# Tuning a minibinder against a Tenacibaculum DUF3887 protein

The target is a DUF3887 domain-containing protein from Tenacibaculum.

Target sequence: MVHLKQQDKYIMKHLLLILIFTFFSCGKKGKETIEVKTSKQVEIESSIERKTNKNNSDCFQSRDSVKISSLLQKFSKEYLKKDMSEYLSENYIETFEKFPNELFEQALKNDAKPTFEIKEDDVDCNLLPVYYNYMVKIIDDGEEYSSESTLIFYFIKTKEGEILLEGMGAAG

Starting minibinder: SRREGYRTLRETARRIEEAETIEELIEISKFLIDFLNEFLMETKNDPEVLPPRDRQKLEIMKVRVQRILRILQQ

Computed backbone of the complex, before any changes:
Amino acid sequence: MVHLKQQDKYIMKHLLLILIFTFFSCGKKGKETIEVKTSKQVEIESSIERKTNKNNSDCFQSRDSVKISSLLQKFSKEYLKKDMSEYLSENYIETFEKFPNELFEQALKNDAKPTFEIKEDDVDCNLLPVYYNYMVKIIDDGEEYSSESTLIFYFIKTKEGEILLEGMGAAG
Amino acid sequence: SRREGYRTLRETARRIEEAETIEELIEISKFLIDFLNEFLMETKNDPEVLPPRDRQKLEIMKVRVQRILRILQQ
């Protein structure tokens, strides 16, 4: 990494702004109303959102719960033994890089069970969050506290029906 | 609430627009990461408050802001 200059400050500032503004633009497109039209921004955002939003994939269906459970069981058996990249989408690798071995191990060691609900009629029905909620004991200055933690797996169903890990999250 | 969380994001964008120094951007980036952690925790398992697609986008935003913060702290 190089030392920051004034030009790098300007670039970092705009990157931060783009991250926030992109979030709001995508959220409003659910109404199918286009109110902000600089044609370059709309084309870039539309290209990305068209690929992910609705015409790319089938919805998760209730019967997919067996496939999800089987995949999660494979995760628990394999994540320490092999490279998990066959289960990761290209988007996952671009953003998160690797399967979250340490966080997943922490969840399993604290007896977290995966929970999820398939909603076939949801707008984002090709994306399924799976939650591992658990409590972690923390020792701070000799005292023990319990802290709530969450690991989330975001699965996507591709147009070909393949189920891949599209994202992950952690809170706590 | 979703409304309060989204308001905070808009206010944070305004703070970023007005920032004049790297130190200010560092402070704002730390605040944004802390806010995202808190908001994502508050809204867990509640798709009516935070739909899954929006939740994933906020997870991605957090990762990307963390990368920018590391660069700013060089």

Every structure and outcome here is a model's prediction, not a laboratory measurement.

## Helix 3 and the target's strands

Suppose there is budget only for variants that improve binding. Does E59→R, in the binder's helix 3, qualify? It doesn't; predicted binding drops sharply. E59 hydrogen-bonds to target Y154 and rests against G169. Arginine, longer and oppositely charged, instead forms a salt bridge with target D140. The binder shifts, and its K44 loses a salt bridge to target E148, so the new pairing apparently fails to repay the losses. The starting design remains the current lead.

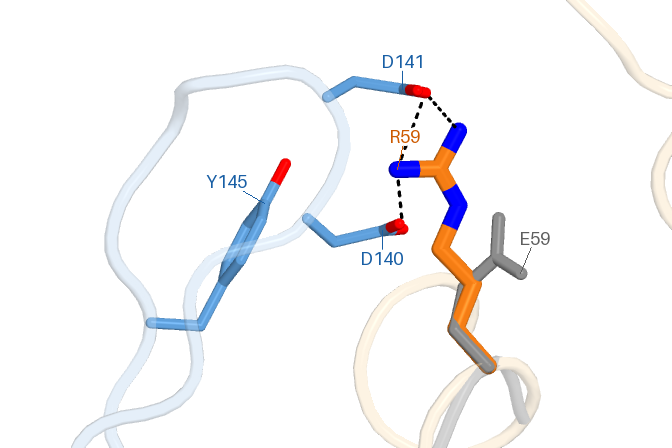
E59→R near target D140, D141 and Y145, with the old binder overlaid on the new pose, the old side chain gray, the new one orange and target residues blue. Dashes in these pictures mark polar contacts in a single prediction; the description keeps to bonds found in a majority of the models.

Would you expect Y6→E, R53→M and E59→I together to help the binder engage? No, they should hinder it severely. In the current lead, Y6 touches target F23 and F24, R53 pairs with target D124, and E59 bonds to target Y154. The mutations remove an aromatic ring and both polar partners. The variant cannot be placed reliably on the target, and no single mutation can be blamed.

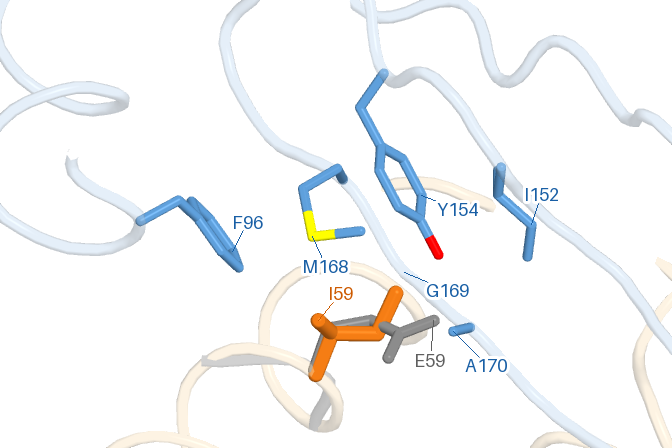
E59→I overlaid on the earlier pose, near target F96, I152, Y154 and G169.

Would L9→R with R53→N hurt how the binder sticks? Yes, the pair is predicted to hurt. Binder N53 hydrogen-bonds to target D124 and N126 but cannot keep arginine's salt bridge. In helix 1, binder L9 touches target F23 and F24, whereas R9 reaches only F24. Either loss could matter.

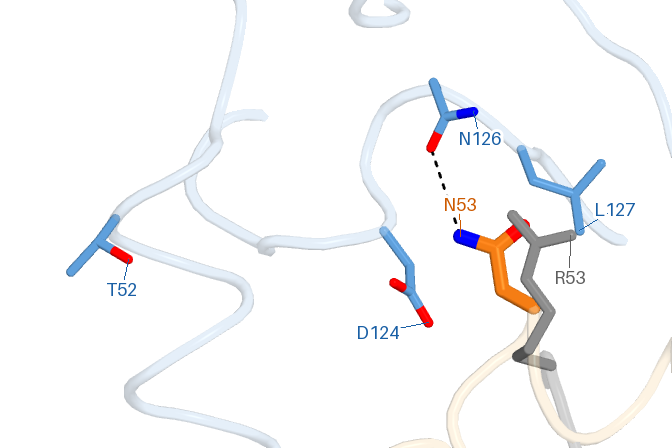
R53→N beside target D124, N126 and L127.

## Helix 1 and the target's hydrophobic helix

Does Y6→E alone earn a place in the budget? It doesn't; predicted binding is about flat. Glutamate keeps tyrosine's contact with target F24 but lets go of F23, suggesting that the binder can do without a ring here. The mutation is not kept.

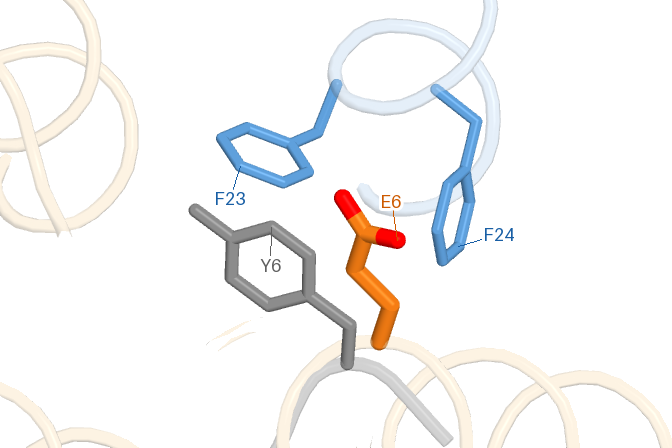
Y6→E beside target F23 and F24.

Should Y6→D with E17→Q help the binder engage? Yes, the pair should help, and this variant becomes the current lead. Binder D6 touches only target F24. Binder Q17, like the glutamate before it, lies against target L17 and makes a backbone hydrogen bond to K13. A neutral amide may suit that greasy neighborhood, but the contacts don't explain the gain, and neither mutation is tested alone.

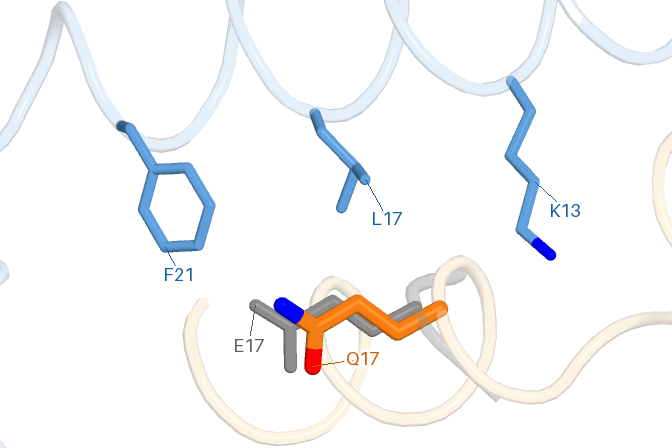
E17→Q beside target K13, L17 and F21.

## The contact faces of helices 3 and 1

Would V63→P, in helix 3, loosen the binder's hold? Yes, it is predicted to. Valine nestles against target T95 and F96, while proline only grazes T95. Binder I60 also loses target F96, and binder R67 its hydrogen bond to the T95 backbone. Proline lacks the backbone hydrogen that helices rely on, and it seems a poor fit in this pose.

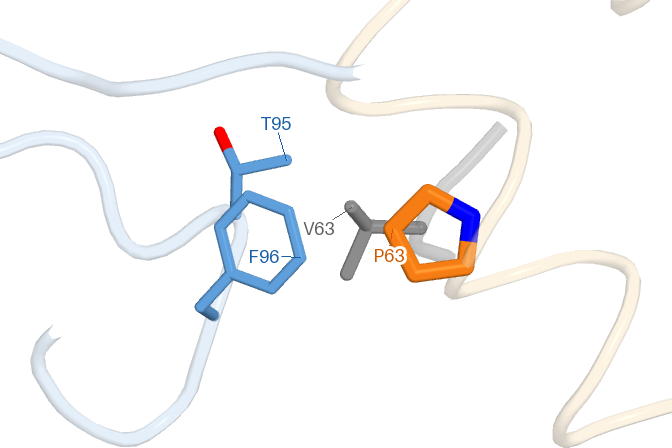
V63→P beside target T95 and F96.

Is E59→L combined with V63→P worth paying for? No, computed binding falls steeply. Binder E59's hydrogen bond to target Y154 disappears, along with V63's packing against target T95 and F96. The binder moves, and neither new side chain finds a lasting partner.

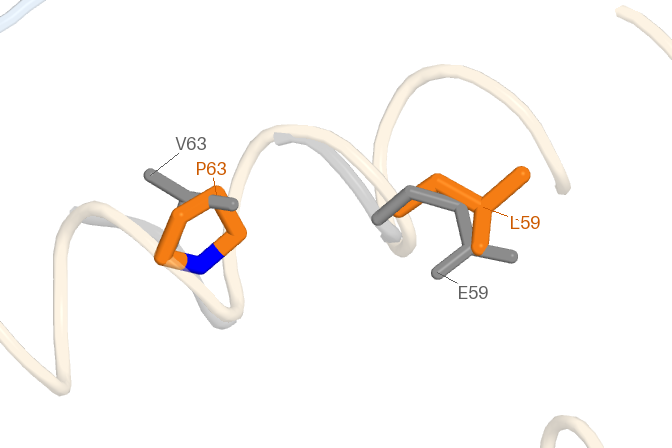
E59→L and V63→P, with the old binder overlaid on the new pose and no target residue near enough to draw.

Would you expect T12→V with E59→L to aid engagement? No, it should suffer badly. In helix 1, valine touches target I20 just as the similarly shaped threonine does. Binder L59 meets target Y154 and G167 but cannot supply glutamate's hydrogen bond, and the pose shifts, pulling binder M41 off target E148 and A171. Position 59 is the likelier cause, though this pair cannot prove it.

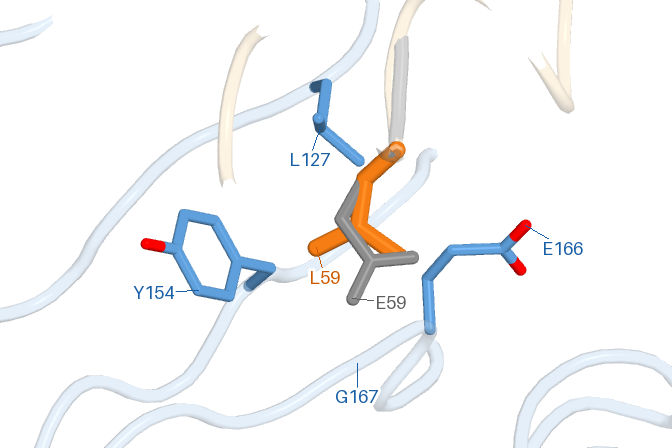
E59→L near target L127, Y154 and G167, with the old binder overlaid on the new pose.

Would L9→Y hurt the binder's grip? Yes, it is predicted to hurt a great deal. Leucine sits against target F23 and F24; tyrosine keeps F24 but trades F23 for I20 and F21. Binder D6 and R10 lose target F24, and binder A13 loses I20. Like arginine earlier, tyrosine may be too large and polar to let its neighbors settle.

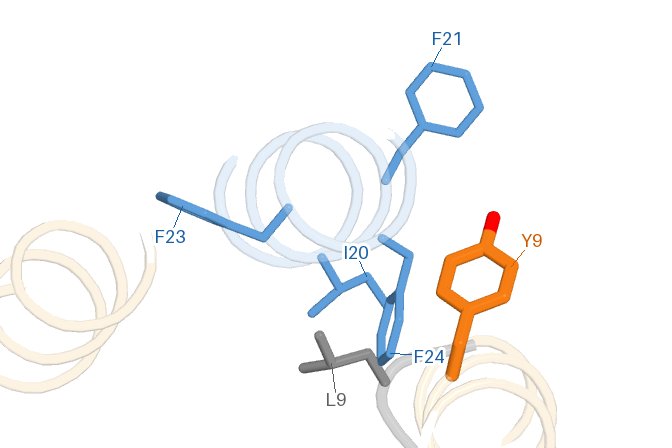
L9→Y among target I20, F21, F23 and F24.

## Helix 3 around target Y154 and E166

If only stronger binders make the budget, does Q66→M qualify? It qualifies; predicted binding goes up, and M66 joins the current lead. Glutamine has no consistent partner, whereas methionine reaches target L127, Y154 and E166, plausibly providing a flexible, nonpolar anchor. The binder also repositions: in helix 2, its M41 leaves target E148 and A171, its K30 gains a salt bridge to target E94, and its I33 meets target T95.

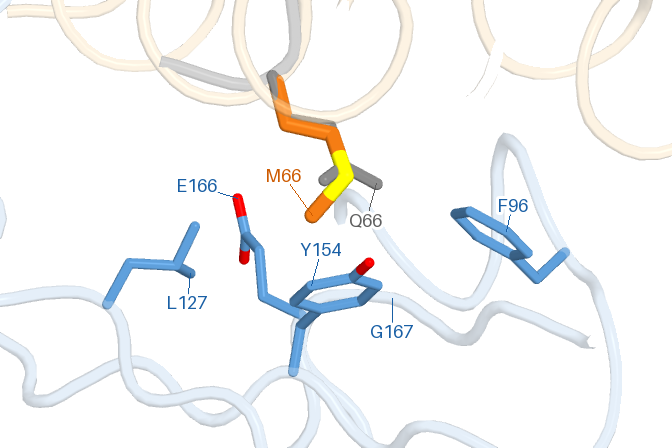
Q66→M near target L127, Y154 and E166, with the old binder overlaid on the new pose.

Might E59→L with I60→F help this lead engage? No, they should hinder it greatly. Beforehand, binder E59 only brushes target Y154 and G169, and I60 has no stable contact. Afterward, L59 touches target Y154 and F60 lies against target D124 and L127. The added packing apparently cannot offset a shift that breaks helix 2's contacts with target E94 and T95.

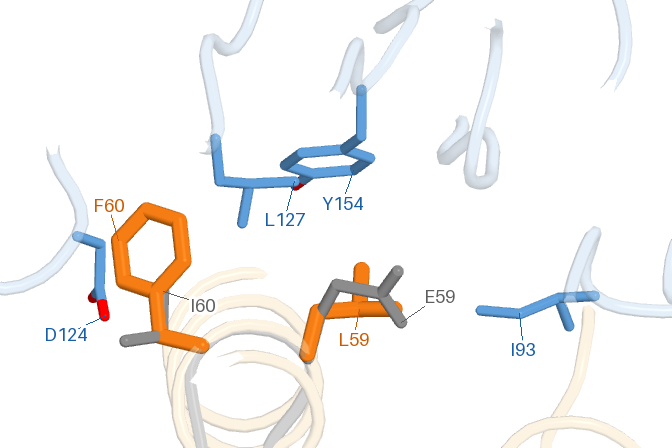
E59→L and I60→F near target D124, L127 and Y154, with the old binder overlaid on the new pose.

Would E59→L by itself do harm? Yes, the predicted loss is large. Leucine finds no regular partner, and the binder again slips away from target E94 and T95. Glutamate's faint contacts hardly explain so large an effect; perhaps its charge favors the lead's orientation over others.

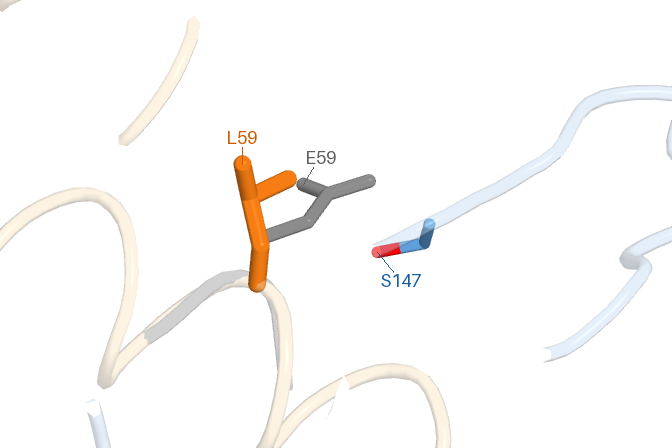
E59→L near target S147, with the old binder overlaid on the new pose.

Does R70→I, near the end of helix 3, deserve the budget? It doesn't; modelled binding goes down. Arginine lies against target I156 and forms a salt bridge with E166, while the shorter, uncharged isoleucine holds neither. The binder loses target E94 and T95 and regains some starting contacts, suggesting that R70 helps secure the newer pose.

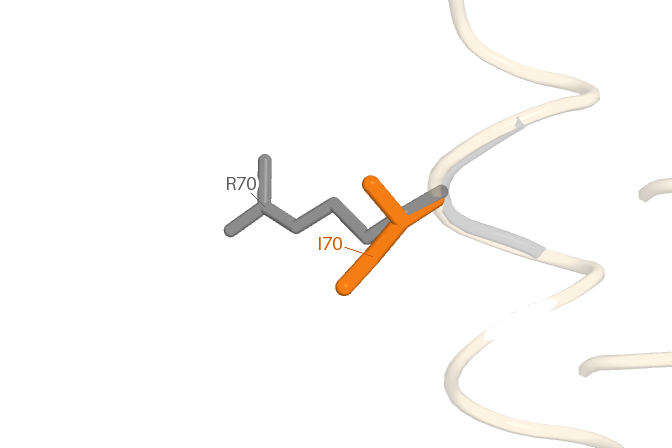
R70→I, with the old binder overlaid on the new pose and no target residue near enough to draw.

## The middle and start of helix 3

Would you expect E59→L, I60→F and V63→P together to help? Yes, they should help, and all three enter the current lead. Previously, binder E59 skims target Y154 and G169, I60 has no firm partner, and V63 touches Y154. In the new pose, L59 meets target E102, F60 fits against target Y134, S149 and A170, and P63 lies along target M168, G169 and A170. All three also touch target L103. The binder gives up its K30 salt bridge, while its R53 reaches target D140 and Y145.

The same variant without P63 fares far worse, so proline makes the difference in this background despite its earlier cost. The likely reason is that the three side chains form a hydrophobic cluster in a pose that the partial combinations don't reach.

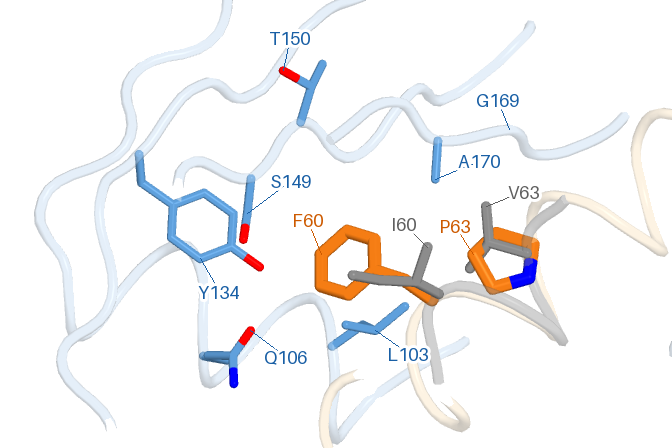
I60→F and V63→P near target L103, Y134, S149 and A170, with the old binder overlaid on the new pose.

Would R53→F with I68→N hurt how the binder sticks? Yes, it is predicted to hurt severely. Phenylalanine cannot make the side-chain hydrogen bond that binder R53 offers target Y145. Asparagine puts a polar group where binder I68 meets target M12, L15 and L16. No dependable pose emerges, and either mutation could be responsible.

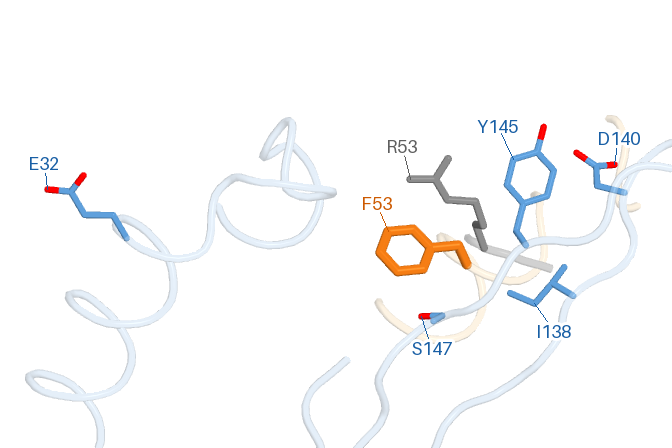
R53→F near target I138, D140 and Y145.

## The whole interface

The best design carries Y6→D, E17→Q, E59→L, I60→F, V63→P and Q66→M. It is predicted to bind far better than the start, with a confidently modelled interface.

Final sequence: SRREGDRTLRETARRIQEAETIEELIEISKFLIDFLNEFLMETKNDPEVLPPRDRQKLLFMKPRVMRILRILQQ

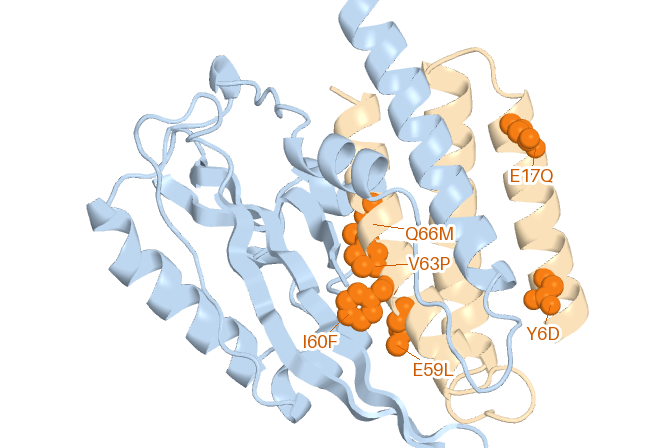
The final complex, with the target pale blue, the binder pale orange and the mutated side chains as orange spheres.

The predictions favor nonpolar cover along the target's hydrophobic helix, from M12 to F24. Binder L9, A13, I16, L58, M61, V65 and I68 provide it in both the starting and final designs, though most go untested. Position 9 does best as leucine, without larger polar replacements. Position 6 tolerates an acidic side chain, and D6 paired with neutral Q17 is favored.

On helix 3, the predictions favor methionine at 66, which ends up against target Y92, F96 and M168, and the nonpolar set of L59, F60 and P63 around target L103. They also support keeping arginine at binder position 70, near target E166, and more tentatively at 53, near target D140 and Y145. They disfavor taking the set piecemeal: outside the full combination, every variant that replaces E59 or introduces P63 is predicted to bind worse.